Researcher: The target is the type VI secretion amidase effector protein 4 from Gammaproteobacteria: MIKFETLWKNYPEDDPCDAKNRDGDKLFGNQCAIRLSTAMKKSGVSFSTFPNKRKCWVHPSEDHILAAAELADWIAKAKMPNMLIIENVTGDKWRSKVESRTGIICFEDYYLRSDGSGGDHIDLWNGKAMTGFGSYLRTRFSIVIPSIWSDLGKSKRIRFFPIS

The starting design is an 86-residue minibinder: QLSVKEQLERLIEELTDMLKVITALINFLKTGTLDLSGVDNPYPGDDDDDEAPMGPNMSKEDAMLIIKALIEKAVERIEEFIEANQ

Predicted complex (target, then binder):
Amino acid sequence: MIKFETLWKNYPEDDPCDAKNRDGDKLFGNQCAIRLSTAMKKSGVSFSTFPNKRKCWVHPSEDHILAAAELADWIAKAKMPNMLIIENVTGDKWRSKVESRTGIICFEDYYLRSDGSGGDHIDLWNGKAMTGFGSYLRTRFSIVIPSIWSDLGKSKRIRFFPIS
Amino acid sequence: QLSVKEQLERLIEELTDMLKVITALINFLKTGTLDLSGVDNPYPGDDDDDEAPMGPNMSKEDAMLIIKALIEKAVERIEEFIEANQ
Repeated sequence: MIKFETLWKNYPEDDPCDAKNRDGDKLFGNQCAIRLSTAMKKSGVSFSTFPNKRKCWVHPSEDHILAAAELADWIAKAKMPNMLIIENVTGDKWRSKVESRTGIICFEDYYLRSDGSGGDHIDLWNGKAMTGFGSYLRTRFSIVIPSIWSDLGKSKRIRFFPIS
Repeated sequence: QLSVKEQLERLIEELTDMLKVITALINFLKTGTLDLSGVDNPYPGDDDDDEAPMGPNMSKEDAMLIIKALIEKAVERIEEFIEANQ
């Protein structure tokens, strides 16, 4: 059984995957799912039922899960005892629906990637903010600066997994 | 359905957190160093969908935009509190 404090303590403060492409650049620039799966693994979660082909191929034993929405879908289906409740909090009022509670939050299709696919984010929610500096600013204070960040309230779906 | 006292406590907490960030950003503008040690959050670095670098590599122009947005939000929050409790 996972406690939020354990997930928070185990959450990486950097990009856990150091894989590089042939130009020496990071292979995975968007590591929010990797960070969360790393924290979950350190907290005792088994990803044996998560498809290996959807994990990082450079670090095959680390359970680096690449896609935020796929990790959220897997959490929803895994039936872990303290994660049986899943809330749809979609809409520009999402923050008020999760305020003062702790858990995992996933935002789907709130921006477009360069290839035209929808951009997603998955993160820990500590009751008032998410983890990264930009995410802290826009979620703690509800500020929107489009030249700097995308608007999470425009997500097509927002799921909250309460964990205390 | 928060009491007036609870609303004020939450407002003060939010304004306090904003002030910590504004202070860190002003110091960044002066020194080129972003020190978030006093900010009450688990902050490592850039987010996945940042349109511009965040954290230590942030431009001074973006730091000023963030300060402006925080000050405007602070005024908005104070006005909302006053209106709700007249």

Where do they meet?

Modeller: The binder's two helices lie against target Leu137, Phe141, Ile143 and Ile148. The loop between them passes target Phe133 and brings acidic residues toward target Arg35 and Arg138. All structures and binding effects here are computed, not measured. Each mutant is compared with the template, the best design so far.

Researcher: True or false: N41G in the binder's loop is predicted to favor binding.

Modeller: False; predicted binding is about the same, so the template stays. Asn41 rests against target Tyr136, while glycine only grazes target Trp8 and Asn126. Contacts lost and gained elsewhere in the loop may offset each other.

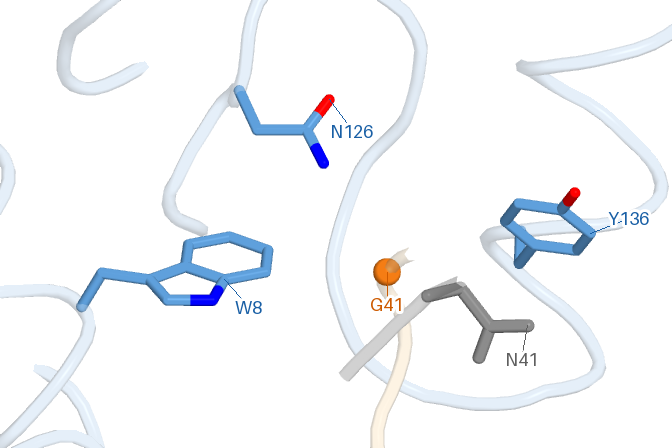
N41G near target Trp8, Asn126 and Tyr136, with the old side chain gray, the new one orange and target residues blue. Here and below, any dashes link polar atoms that lie close in one sampled model; the text follows the consensus of the predictions, so the two can differ.

Researcher: Claim: the loop mutant L36A, P44L, D48N is a better predicted binder. Agree or disagree?

Modeller: Disagree; it is predicted to bind worse. Ala36 still touches target Phe133, and position 44 makes little contact either way. Neutral Asn48 trades a salt bridge with target Arg35 for hydrogen bonds to target Tyr11 and Thr131. The lost charge may matter, but no edit is isolated.

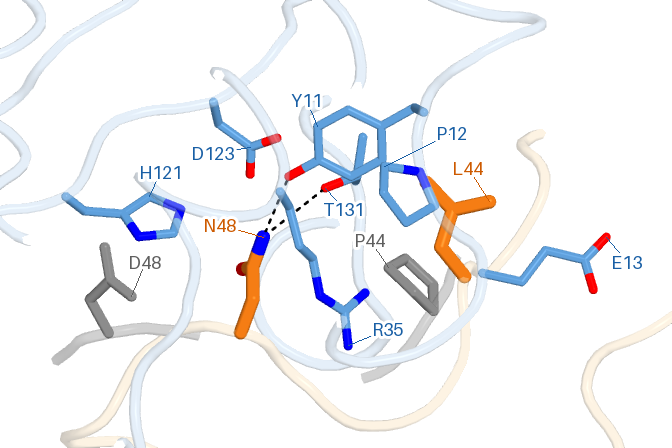
D48N and P44L near target Tyr11, Arg35 and Thr131, with the old binder laid onto the new pose.

Researcher: Is E14L with D49E an upgrade or a downgrade?

Modeller: A predicted upgrade, and the new template. In the first helix, Leu14 keeps the contact with target Phe141, whose ring plausibly prefers a nonpolar neighbor. The longer Glu49 leaves target Tyr110 and Arg138 to lie against target Tyr111 and Arg113, while binder Asp48 takes over the bridge to Arg138. Either edit could be responsible.

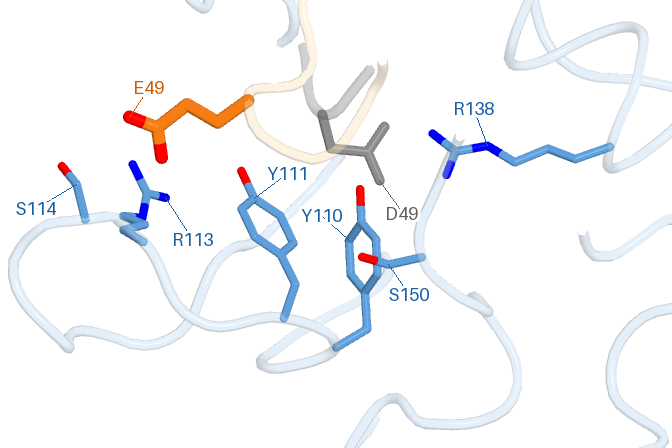
D49E among target Tyr110, Tyr111, Arg113 and Arg138.

Researcher: Are M18L, I66D and K73R, all in the helices, predicted to strengthen or weaken binding?

Modeller: To weaken it greatly, with no reliable pose to inspect. In the template, Met18 touches target Phe141, Lys73 hydrogen-bonds to the backbone of target Ser142, and Ile66 nestles among target Leu137, Ile148 and Trp149. Burying aspartate in that greasy patch is the likeliest cost, though unproven.

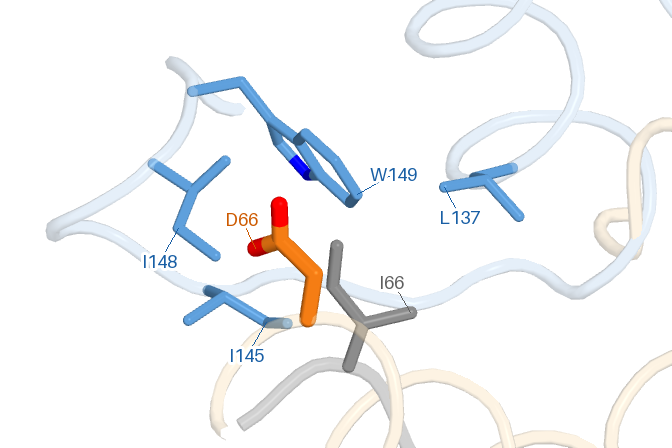
I66D beside target Leu137, Ile145, Ile148 and Trp149, with the mutant laid onto the template's pose.

Researcher: True or false: G55H with L65E would favor binding.

Modeller: False; predicted binding is far worse. Gly55 only brushes target Phe133, and histidine finds no lasting partner. In the second helix, Leu65 leans on target Ile148, whereas glutamate hydrogen-bonds to target Ser147 and sits against target Ile145. A charge beside isoleucines may be costly, as may losing glycine's flexibility.

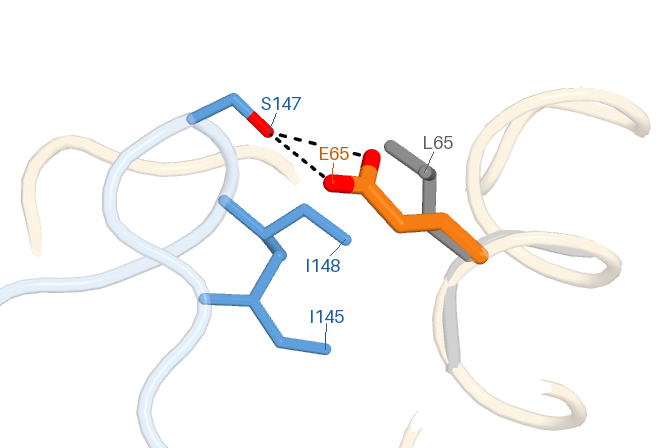
L65E beside target Ile145, Ser147 and Ile148.

Researcher: Claim: E49Q alone improves on the template. Agree?

Modeller: Disagree; it is expected to bind worse. Glutamine leaves target Tyr111 and Arg113, and hydrogen-bonds to target Tyr110 and His121. Since the size hardly changes, the negative charge probably matters in this arginine-lined region.

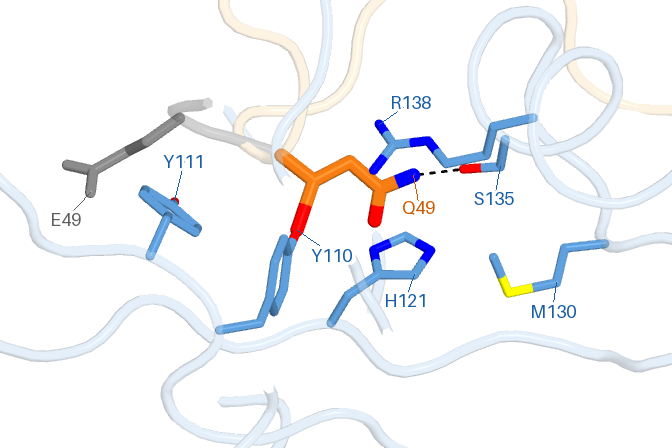
E49Q near target Tyr110, Tyr111, His121 and Arg138, with the old binder laid onto the new pose.

Researcher: Is the loop edit Y43K an upgrade or a downgrade?

Modeller: An upgrade in the prediction, and it is carried forward. Tyr43 lies against target Glu13 and hydrogen-bonds to target Arg35. Lysine instead forms a salt bridge with that glutamate, hydrogen-bonds to the backbone of target Trp8, and runs along target Tyr11 and Thr131. A long chain with a positive tip seems to suit this spot.

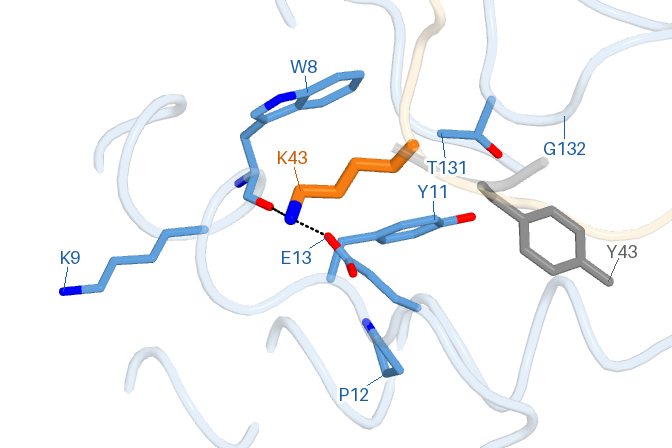
Y43K among target Trp8, Tyr11, Glu13 and Thr131.

Researcher: On this template, is N41G predicted to strengthen or weaken binding?

Modeller: To weaken it. Neither residue makes much contact, but neighboring Lys43 loses its bridge to target Glu13 and its backbone bond to target Gly132. Glycine may loosen the loop, which could matter more now that there is a lysine to hold in place.

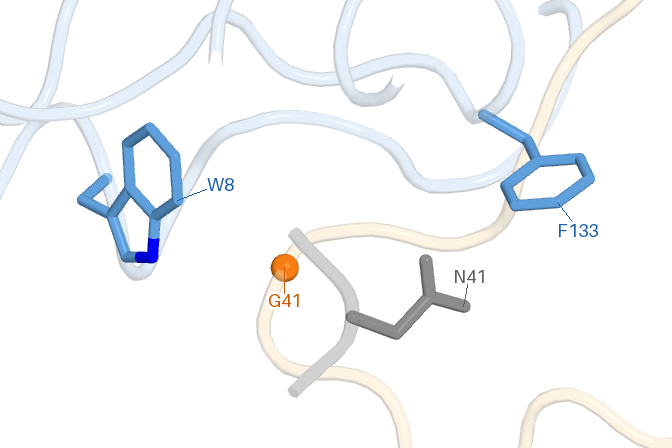
N41G near target Trp8 and Phe133.

Researcher: True or false: N41Y, D46E and D62L together would favor binding.

Modeller: False; the prediction worsens. Tyr41 gains packing on target Phe133 and Tyr136, and Leu62 touches target Ile148 as aspartate does. Glu46 keeps the bridge to target Arg35 but remains near the like-charged target Asp15. Binder Ala52 loses its backbone bond to target Ile148, though the contacts single out no edit.

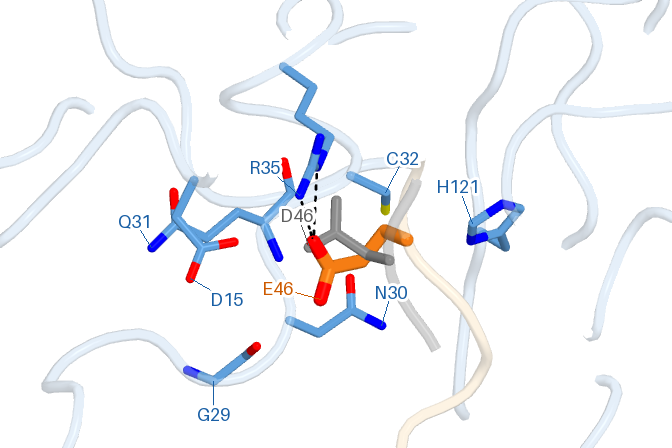
D46E near target Asp15, Asn30, Gln31 and Arg35.

Researcher: Claim: P44H with I66L makes a better binder. Agree?

Modeller: Disagree; modelled binding is worse. Pro44 rests only on target Glu13. Histidine adds hydrogen bonds around target Thr131 and Gly132, but Lys43 loses its salt bridge. Leu66 keeps target Leu137 and Trp149 while losing target Ile145 and Ile148, so shape may count alongside hydrophobicity.

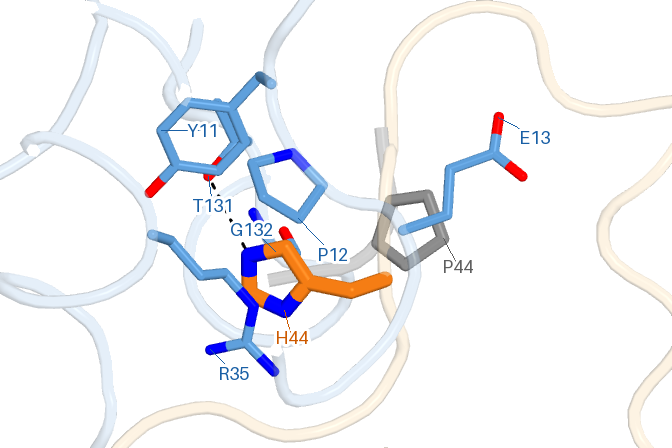
P44H near target Glu13, Arg35, Thr131 and Gly132.

Researcher: Are the loop edits D40F, D50M and E51S an upgrade or a downgrade?

Modeller: A predicted downgrade. Phe40 trades a backbone hydrogen bond to target Tyr136 for packing on it and target Lys128. Met50 gives up hydrogen bonds to target Ser150, and Ser51 loses the bridge to target Arg138. Their new contacts with target Trp149 and Ile148 apparently don't repay that.

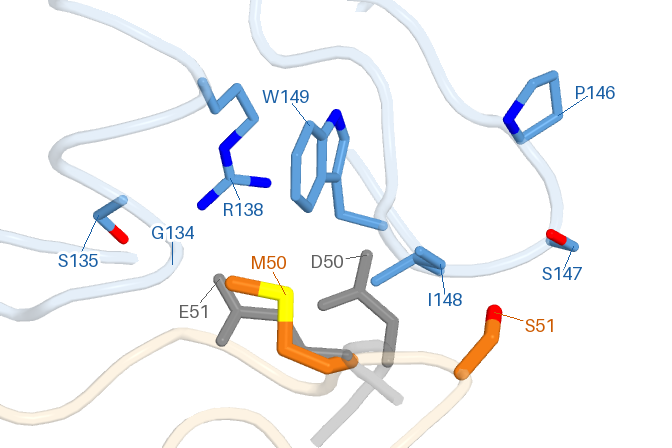
D50M and E51S near target Arg138, Ile148 and Trp149.

Researcher: Are R10K, M54W and L70Y predicted to strengthen or weaken binding?

Modeller: To weaken it sharply, and the pose shifts. Lys10 loses arginine's links to target Glu99 and Ser100. Trp54 abandons target Ile148 and Trp149 for target Phe133 and Leu137. Tyr70 keeps target Phe141 and Ile143 and adds target Leu137. The two larger rings may crowd the interface.

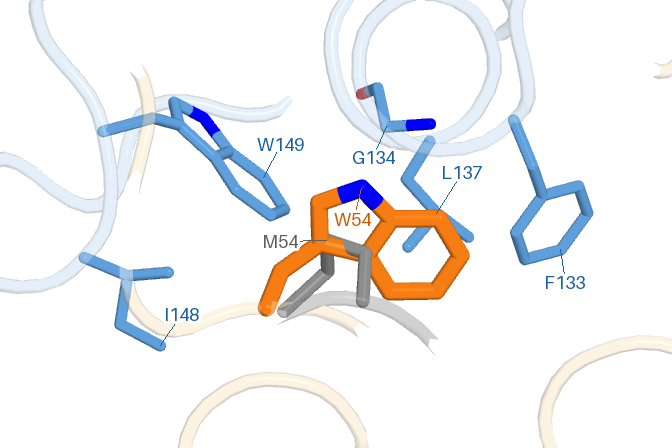
M54W among target Phe133, Leu137, Ile148 and Trp149.

Researcher: True or false: P42F, D46T and A69V together would favor binding.

Modeller: True, as predicted, and this becomes the template. Pro42 touches target Trp8, whereas phenylalanine settles against target Gly132, Phe133 and Tyr136, an aromatic patch. Thr46 gives up the bridge to target Arg35 but removes a negative charge beside target Asp15. Val69 offers more nonpolar surface to target Ile143 and Ile145. Their shares can't be separated, and the gain comes despite Lys43 losing its salt bridge.

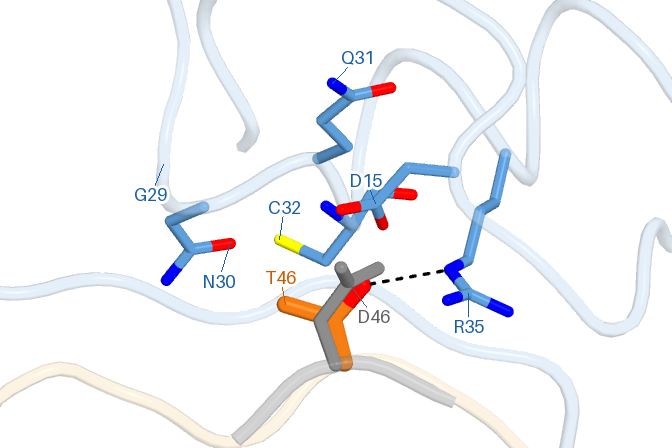
D46T near target Asp15, Asn30 and Arg35.

Researcher: Claim: the D48N, E51R, K73Y mutant binds better. Agree?

Modeller: Disagree; it is predicted to bind worse. Asp48 and Glu51 both pair with target Arg138, and neither replacement does. Arg51 turns toward target Trp149 and Ser150, while Tyr73 shifts its hydrogen bond from the backbone of target Ser142 to that of Phe141. The lost charge pairing is a plausible cause.

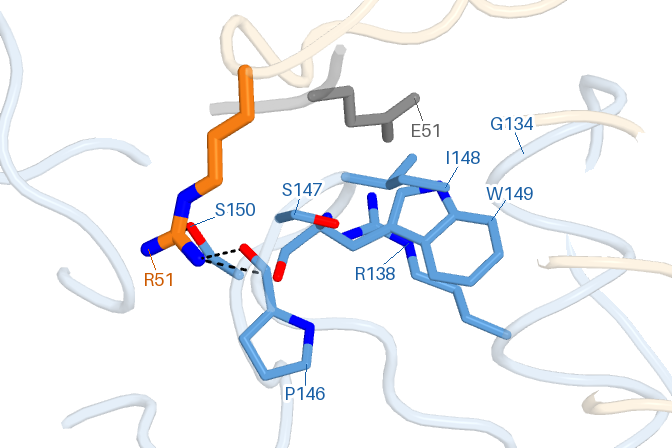
E51R near target Arg138, Ile148, Trp149 and Ser150.

Researcher: Is D50H with A52M an upgrade or a downgrade?

Modeller: A computed downgrade. Met52 keeps alanine's contacts with target Ile148. His50 still lies against target Tyr110 and Tyr111, but loses aspartate's bridge to target Arg138 and its hydrogen bonds to target Tyr110 and Ser150. Binder Asp48 and Glu49 also lose their bridges, suggesting that these acids work as a network.

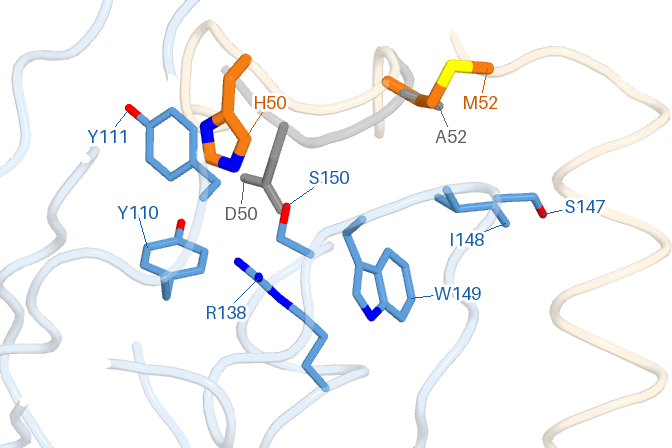
D50H and A52M near target Tyr110, Arg138, Ile148 and Ser150.

Researcher: Which design is best overall?

Modeller: The one carrying E14L, P42F, Y43K, D46T, D49E and A69V. It has a confidently modelled interface and is predicted to bind far better than the start: QLSVKEQLERLIELLTDMLKVITALINFLKTGTLDLSGVDNFKPGTDDEDEAPMGPNMSKEDAMLIIKVLIEKAVERIEEFIEANQ

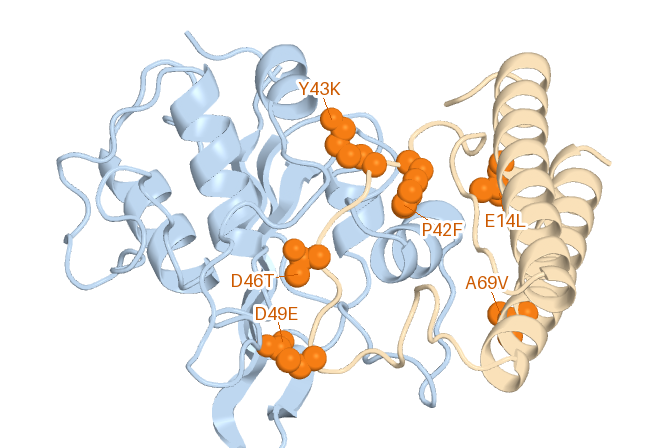
The final complex, with the target pale blue, the binder pale orange and side chains that differ from the start as orange spheres.

Researcher: What does this target want from a binder?

Modeller: The predictions favor nonpolar side chains at binder positions 14, 18, 54, 65, 66, 69 and 70, covering the target's patch from Leu137 to Trp149. In the loop, they favor an aromatic residue at 42 against target Phe133 and Tyr136, lysine at 43 near target Trp8 and Glu13, and acids at 48 to 51 facing target Arg113 and Arg138.

They disfavor neutralizing those acids, adding charge at 65 or 66, large rings at 54 and 70, and glycine at 41 once Lys43 is present. Only the preferences at 41, 43 and 49 rest on single edits; the others are inferred from combined edits and modelled contacts.